# Redesigning an antibody Fv against a sigma factor domain protein

The target was the RNA polymerase sigma factor 70 region 4 type 2 domain-containing protein from Streptosporangiales.

Target sequence: MGEAMDMLADSDRELLALTLWEGLDPGEIATVLGCSRNAVRIRLHRARKRFAKALEKTRPSAAGFASRPLIEKESG

Starting Fv: VH: EVQLQQSGAELVKPGASVKISCKASGYIFLLHYMNWVKQSRGKSLEWIGYINPFSGRTNYNQRFKGKATLTVDKSSSTAYIQLNSLTSEDSAVYYCARAEIDEAGTMDYWGQGTSVTVSS VL: DIVMTQTTSSLSASLGDRVTISCRASQDLSKFLNWYQQKPDGTVKLLLYYASSLQSGVPSRFSGSGSGTDYSLTISNLEPEDIATYYCQQDSNKPWTFGGGTKLEIK

A model of the two together, with the target as the first chain:
């Protein structure tokens, strides 16, 4: 877990720490960071995918492969 | 393949407690919320709360505070709901349902449900 | 709490029909609205999320639309396995809340 976290950019690590260690959901994170819930959702989706790849490199047997497509809220 | 296997039906007396398990497999348990949902006979679904399995932090629907306690066992990838001081109004089917961390309220996989019957 | 209303509690249709199930919220959901199918045996599946995004493994005859407070689920070309109760659910604000359900029966 810690080794995989060290492979991430600082911003991904911050988001995952708020989610995993602090236990905040996307709405709560949005309040803390002062941004929209949709922005948090997009960033978290990307951070989660990068973290899953990092976990595979350090602990292949713990990898999860199921994920949904990214959901876009913003207008084009 | 994602699976959530719940423990079997419970027949209990008023005033007792019950603990329902939800064993997860096929995904990284610590990276997904676990929600719990109640369905009384012939009625709609009520959200009870969720737990973040990594931190153990919970969020409860206010209507279930004091009634329900959500926990996890990380080593067995199992979530639990304990229901206290049971009455006939607690008779229902209880579901566990996971959600990805980026969409805590989107319950993409559900357990098969556990029937709880509180009889006098 | 956000109140979710499905005014049609039951609906009968024929195989091959197109049906539309409506869902109204007491406040703007900003498309944070999901649809679930509950089979008679109690099995629950996510069909659609974020109003219109199709869950993996769900047939394309299911579609969703709507914004603000008004949302709908459309099932085209009804099949026998579509006998179920359909619930909308909002995840805009905690606590998450569900509609009362629409039971679909096939004549």
């Amino acid at each position: 877990m810690g080794e995989a976290m060290d492979m991430l950019a600082d911003s991904d690590r911050e988001l995952l720490a708020l989610t995993l260690w602090e236990g905040l959901d996307p709405g709560e994170i949005a309040t803390v960071l002062g941004c929209s819930r949709n922005a948090v959702r997009i960033r978290l989706h990307r951070a989660r995918k990068r973290f899953a790849k990092a976990l595979e490199k350090t602990r292949p047997s713990a990898a999860g492969f199921a994920s949904r497509p990214l959901i876009e809220k913003e207008s084009g | 393949e994602v699976q959530l296997q719940q423990s079997g039906a419970e027949l209990v007396k008023p005033g007792a407690s019950v603990k329902i398990s939800c064993k997860a497999s096929g995904y990284i348990f610590l990276l997904h919320y676990m929600n719990w949902v109640k369905q009384s006979r012939g009625k709609s679904l009520e959200w009870i709360g969720y737990i973040n399995p990594f931190s153990g932090r919970t969020n409860y629907n206010q209507r279930f505070k004091g009634k329900a306690t959500l926990t996890v066992d990380k080593s067995s990838s199992t979530a639990y709901i304990q229901l206290n001081s049971l009455t006939s109004e607690d008779s229902a089917v209880y579901y566990c349902a996971r959600a990805e961390i980026d969409e805590a309220g989107t319950m993409d996989y559900w357990g098969q449900g556990t029937s709880v019957t509180v009889s006098s | 709490d956000i109140v979710m209303t499905q005014t049609t509690s039951s609906l009968s249709a024929s195989l091959g029909d197109r049906v539309t199930i409506s869902c109204r919220a007491s406040q703007d959901l900003s498309k944070f609205l999901n649809w679930y199918q509950q089979k008679p045996d109690g099995t629950v599946k996510l069909l659609l999320y974020y109003a219109s995004s199709l869950q993996s493994g769900v047939p394309s005859r299911f579609s969703g639309s709507g914004s603000g407070t008004d949302y709908s689920l459309t099932i085209s070309n009804l099949e026998p396995e579509d006998i179920a109760t359909y619930y909308c659910q909002q995840d805009s604000n905690k606590p998450w809340t569900f509609g009362g359900g629409t039971k679909l029966e096939i004549k």

All structures and binding effects here were predicted by a model, and none is an experimental finding.

## The heavy-chain loops

The first mutant, H:S55N, was predicted to bind less well than the starting design, which served as the initial reference. (H: and L: mark the antibody's heavy and light chains, each numbered sequentially; target residues have no prefix.) The serine in CDR-H2 had only grazed L20, W21 and G23. With asparagine, the complex could not be modelled reliably. The larger side chain may have been short of room, but there were no contacts to confirm that.

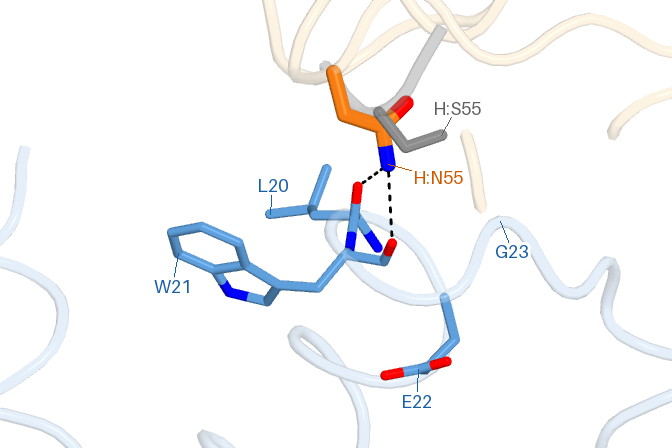
H:S55N near L20, W21, E22 and G23, with the old side chain gray, the new one orange and target residues blue. These views use one predicted model apiece and draw its polar contacts as dashes; some don't hold up in repeat predictions, and the text doesn't count them.

The way I see it, H:F54H/H:E103D was a non-event for predicted binding. Histidine kept the phenylalanine's packing against L20 and W21, reached M1 and hydrogen-bonded to W21. Aspartate, though shorter than glutamate, preserved the salt bridge to R41. Nearby, H:I28 picked up A52 and L55, and H:L31 met R48. The extra contacts brought no net benefit, and the reference stayed.

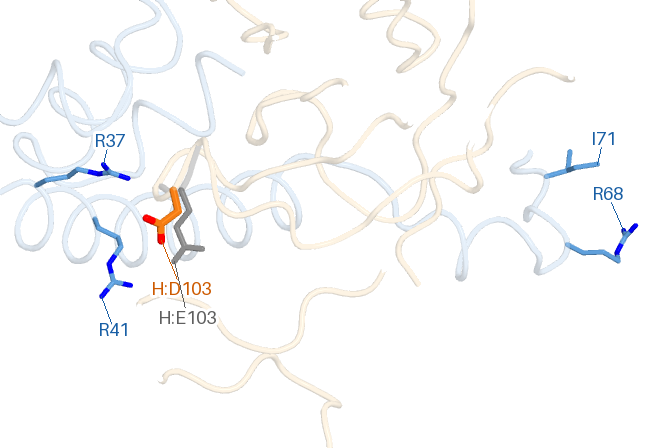
H:E103D with target residues R37, R41, R68 and I71.

Binding-wise, H:N52K/H:D102E/L:F32I was impaired in the model. In the reference, H:N52 hydrogen-bonded to the T19 backbone, H:D102 lay against L44 while bonding to H45 and R48, and L:F32 rested on R37. The mutant gave no trustworthy pose, so I could not tell which of these sites objected.

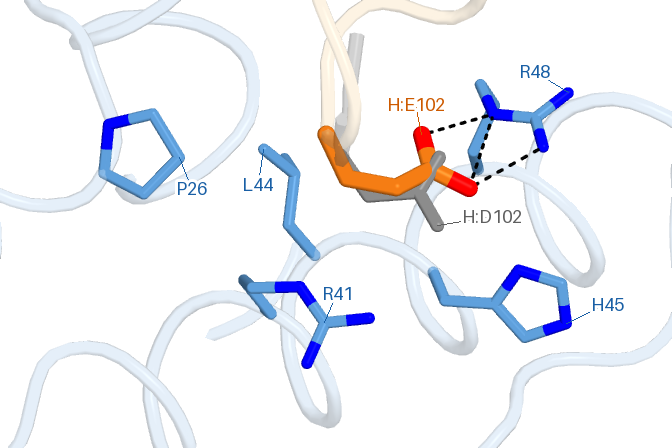
H:D102E with target residues P26, R41, L44, H45 and R48.

For H:R57K/H:E103D, predicted affinity declined from the reference. Both charges were conserved, yet the binder's placement became uncertain. H:R57 had hydrogen-bonded to the G23 backbone and paired with E28, a double job that suits arginine's broad guanidinium group better than lysine's single amine. Since H:E103D had been tolerated earlier, I suspected the lysine, though it was not tested alone.

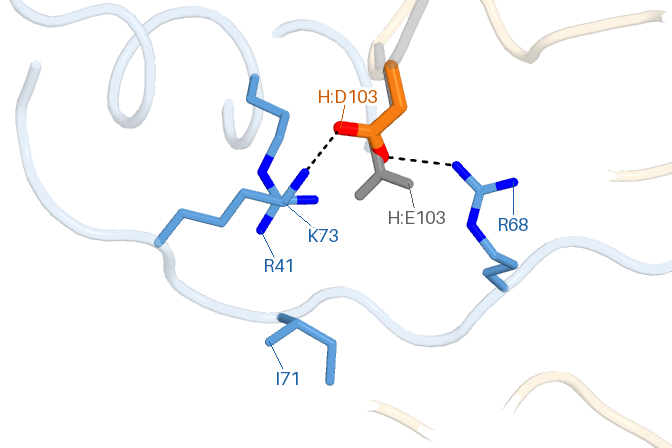
H:E103D with target residues R41, R68, I71 and K73.

## The T19 to D25 stretch and the light-chain edge

I read H:Y33W/H:N52F/L:Y50S as a gain for predicted binding, and it became the reference. H:Y33 had hydrogen-bonded to the backbone of L24 and D25; tryptophan gave that up and spread across T19, G23, L24 and D25. At H:52, phenylalanine replaced the bond to T19 with packing on T19 and L20. The light-chain serine kept the tyrosine's contact with I71 and added a hydrogen bond to K73.

Around them, H:E103 paired with K73 and L:S30 met E74, while H:L31 left L20 and H:R57 traded its E28 salt bridge for contact with E22. Covering more nonpolar surface plausibly helped, but the three changes shared the credit.

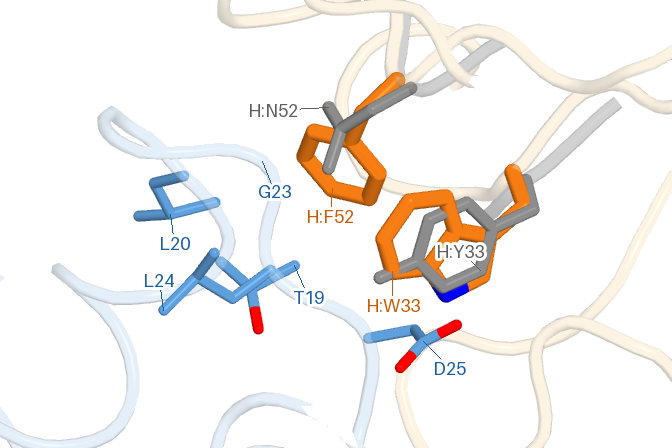
H:Y33W/H:N52F with target residues T19, L20, G23, L24 and D25.

The H:Y50L mutant came out impaired in computed binding. This CDR-H2 tyrosine had both leaned on D25 and hydrogen-bonded to it, whereas leucine made no lasting contact with the target. A shorter side chain without a hydroxyl probably had little to offer an exposed carboxylate.

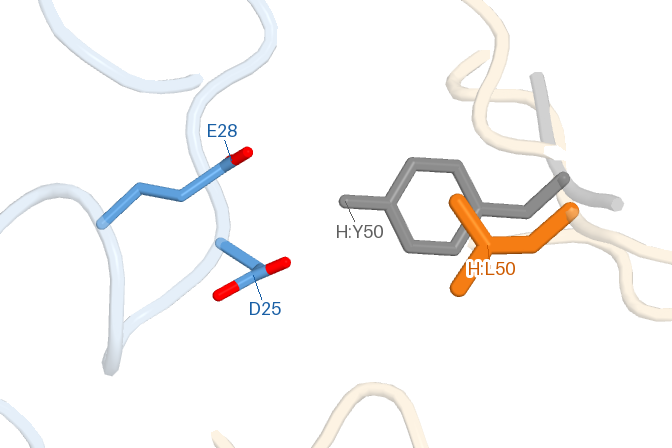
H:Y50L with target residues D25 and E28.

With L:K31A, predicted affinity did not depart from the reference, which was kept. The lysine had lain against E74, and alanine merely brushed it, suggesting that this contact was dispensable. H:D102 also lost its hold on L44 and R48, and L:S50 left I71. The contacts did not explain why those losses cost nothing.

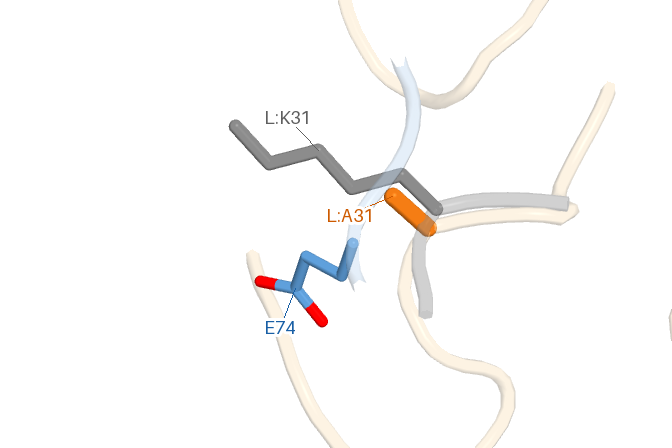
L:K31A with target residue E74.

To my eye, L:S50Y was a gain for modelled binding, and it was carried forward. It restored the original tyrosine, now in a different setting. Where serine had touched I71 and K73 in the target's tail, tyrosine lay against R41 and hydrogen-bonded to N38. L:F32 also reached N38, and H:R57 recovered its bonds to G23 and E28. Contacts between H:W33 and T19, H:R57 and E22, and L:S30 and E74 lapsed.

An aromatic face suits arginine's flat, charged end, which may explain the gain. The reversal also suggested that the earlier triple mutant had owed its advantage to its heavy-chain pair.

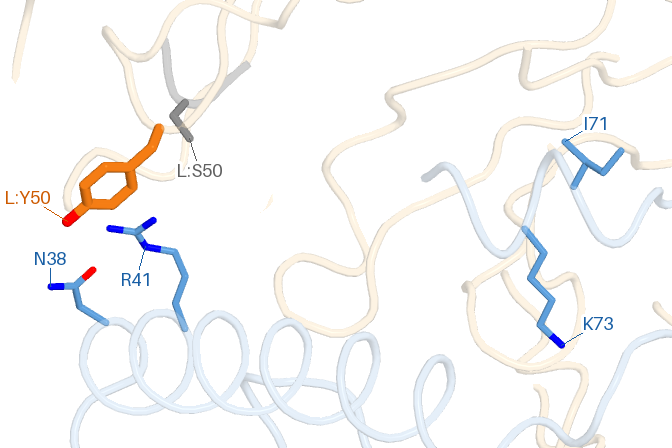
L:S50Y with target residues N38, R41, I71 and K73.

## Around L20 and W21

Predicted binding improved with H:F54L/H:S55A, which took over as the reference. Leucine covered the same M1, L20 and W21 as the phenylalanine before it. Alanine, like serine, stayed only lightly in touch, now along T19 to G23. Meanwhile H:W33 regained T19 and L:F32 extended to R41. Two compact nonpolar side chains may have let the loop settle more comfortably, though neither was tested separately.

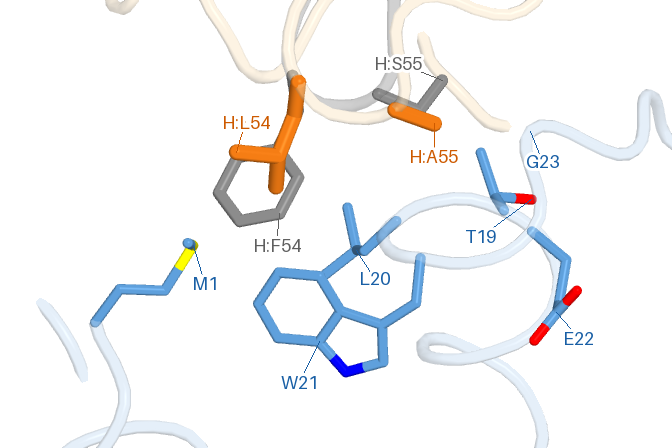
H:F54L/H:S55A with target residues M1, T19, L20, W21, E22 and G23.

Computed affinity for H:F52L/L:F32H fell far below the reference. Leucine retained L20 but lost T19, and histidine kept only R37 of the R37, N38 and R41 surface that L:F32 had covered. H:W33 also slipped off T19, and H:L54 off M1. Each change removed a phenyl ring, so thinner packing was a likely cause, with the share of each unknown.

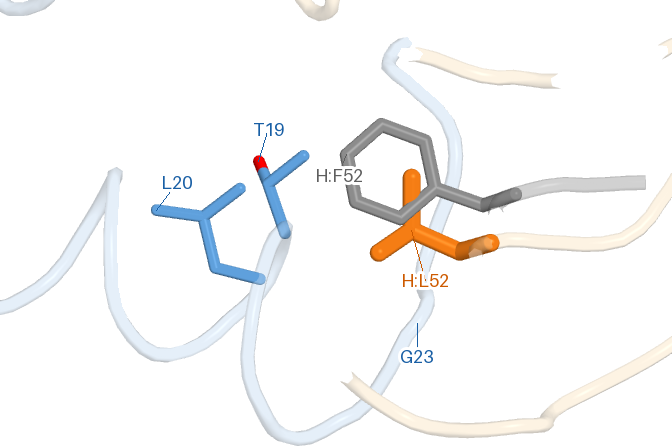
H:F52L with target residues T19, L20 and G23.

## The arginine-rich helix and its surroundings

As I see it, H:I101H/H:D102L was a heavy loss for predicted binding. H:I101 had spanned T19 and R48; histidine kept R48 but exchanged T19 for S67. Leucine at H:102 still lay against L44 and H45, but could not reproduce the aspartate's hydrogen bond to H45 or salt bridge to R48.

H:F52 gained G23, while H:W33 lost T19 and both H:L31 and H:L54 lost M1. The missing charge and the weakened packing around T19 could each have contributed.

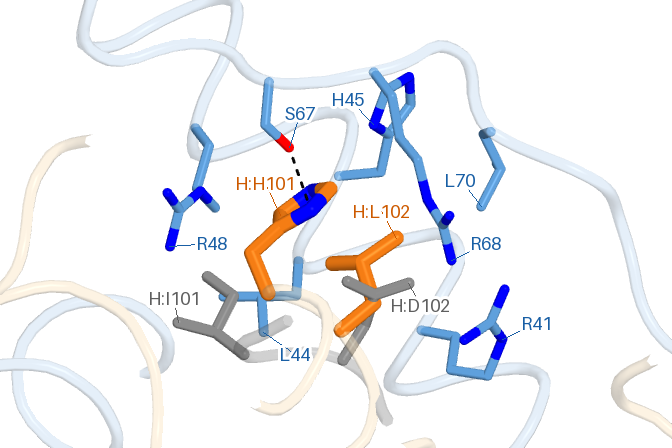
H:I101H/H:D102L with target residues including L44, H45, R48 and S67, the old binder laid onto the new pose.

In binding terms, L:Y50F was essentially unchanged in the model, so the tyrosine stayed. Phenylalanine lost the hydrogen bond to N38 and kept the packing on R41. Together with the serine result, this pointed to the ring as the useful part of the residue.

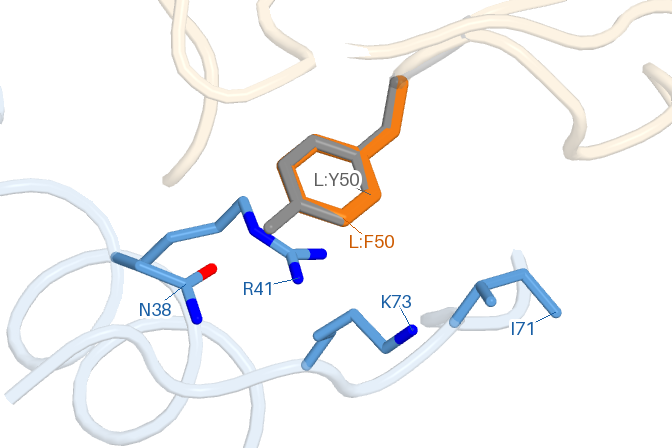
L:Y50F with target residues N38, R41, I71 and K73, the old binder laid onto the new pose.

H:A55W/H:D108N brought a decline in expected affinity. Where alanine had skimmed the target, tryptophan pressed against W21, E22 and G23 and hydrogen-bonded to the L20 and W21 backbone. H:D108 had no stable partner in the reference, and asparagine only grazed E74. L:D91 even gained a salt bridge to R37.

The added contacts left the decline unexplained. Crowding at H:55 would fit the earlier asparagine result, but an effect of H:D108N could not be excluded.

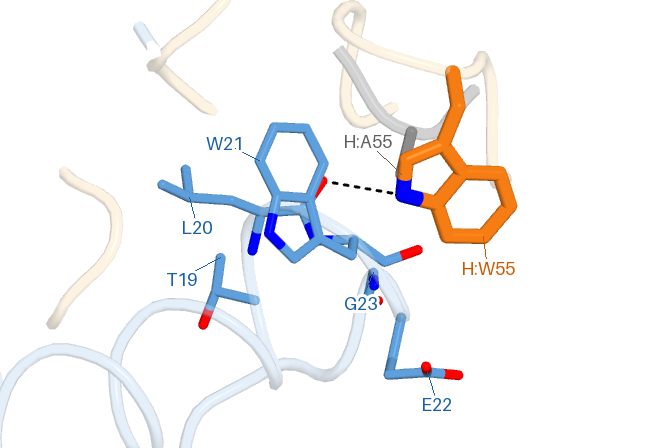
H:A55W with target residues T19, L20, W21, E22 and G23.

I counted H:R57H/H:I101V as a loss for predicted binding. Histidine still touched G23, but the arginine's backbone hydrogen bond and E28 salt bridge were gone. Valine, one carbon smaller than isoleucine, held T19 and no longer reached R48. H:A55 moved against W21, evidently too little to compensate. Both positions seemed to need their reach, although this mutant could not separate them.

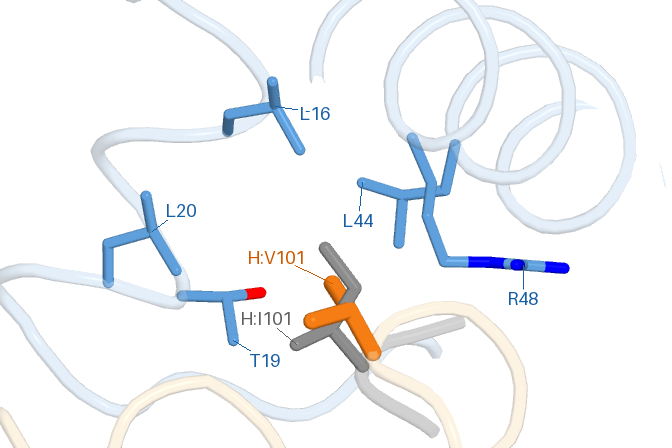
H:I101V with target residues L16, T19, L20, L44 and R48.

Modelled binding was severely impaired for H:A55S/H:E103H/L:Y50R. Serine rested on W21, which alanine had only skimmed, and H:W33 gained G23. Histidine at H:103 replaced the salt bridge to R41 with a hydrogen bond. Arginine at L:50 kept the tyrosine's contacts with N38 and R41, but put a positive charge beside R41. Removing an acid and adding a base around the same target arginine looked like the main problem, though that was an inference from three simultaneous changes.

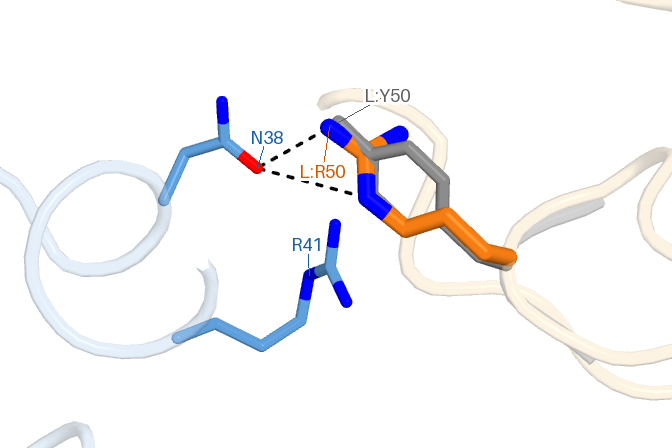
L:Y50R with target residues N38 and R41.

For H:E100Q, the affinity prediction showed no real departure from the reference, and the change was not kept. Glutamine gave up the salt bridge to R48 but still packed there and also touched R68, while H:L54 lost M1. With H:D102 available to pair with R48, this second negative charge may have been redundant.

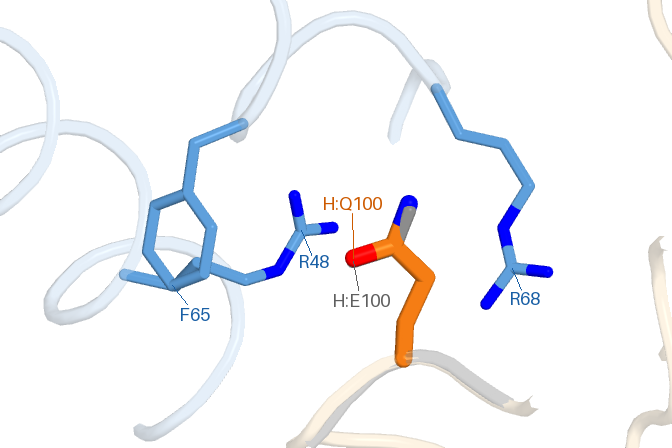
H:E100Q with target residues R48, F65 and R68, the old binder laid onto the new pose.

## What the target wants from a binder

The best design carried H:Y33W/H:N52F/H:F54L/H:S55A, with the light chain back at its starting sequence. It was predicted to bind far better than the starting Fv, with a confidently modelled interface.

Final Fv: VH: EVQLQQSGAELVKPGASVKISCKASGYIFLLHWMNWVKQSRGKSLEWIGYIFPLAGRTNYNQRFKGKATLTVDKSSSTAYIQLNSLTSEDSAVYYCARAEIDEAGTMDYWGQGTSVTVSS VL: DIVMTQTTSSLSASLGDRVTISCRASQDLSKFLNWYQQKPDGTVKLLLYYASSLQSGVPSRFSGSGSGTDYSLTISNLEPEDIATYYCQQDSNKPWTFGGGTKLEIK

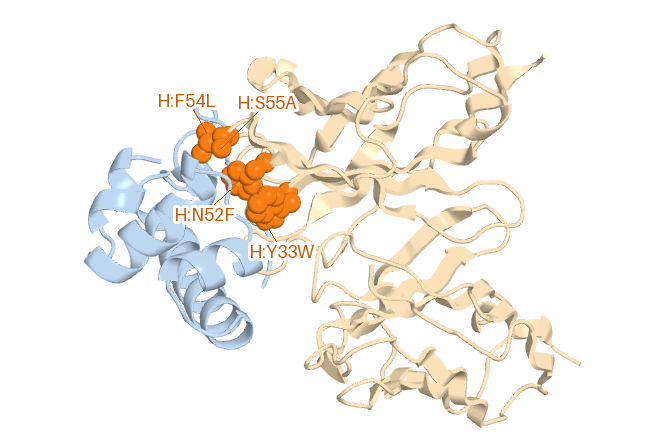
The whole final complex, with the target pale blue, the binder pale orange and side chains that differ from the start as orange spheres.

The predictions favored nonpolar cover over the target's T19 to D25 stretch: tryptophan at H:33, phenylalanine at H:52, leucine at H:54 and a small residue at H:55, with H:I101 spanning T19 and R48. The acidic D25 and E28 were best served by polar partners. H:Y50 had direct support, while H:R57 was supported only by combined changes. L:K94 and H:N59 also bonded there but were never varied.

Along the basic helix, the favored designs kept acids at H:102 for H45 and R48 and at H:103 for R41. They also kept aromatic rings at L:32 and L:50 against R37, N38 and R41, with either tyrosine or phenylalanine serving at L:50. The charges of H:E100 and L:K31 appeared optional, as did contact with the target's tail.

The predictions argued against bulk at H:55, positive charge beside R41, stripping the acids from H:102 or H:103, and shrinking the residues that spanned several target positions. Most of those warnings came from combined changes, so they apply more firmly to each patch than to any single residue.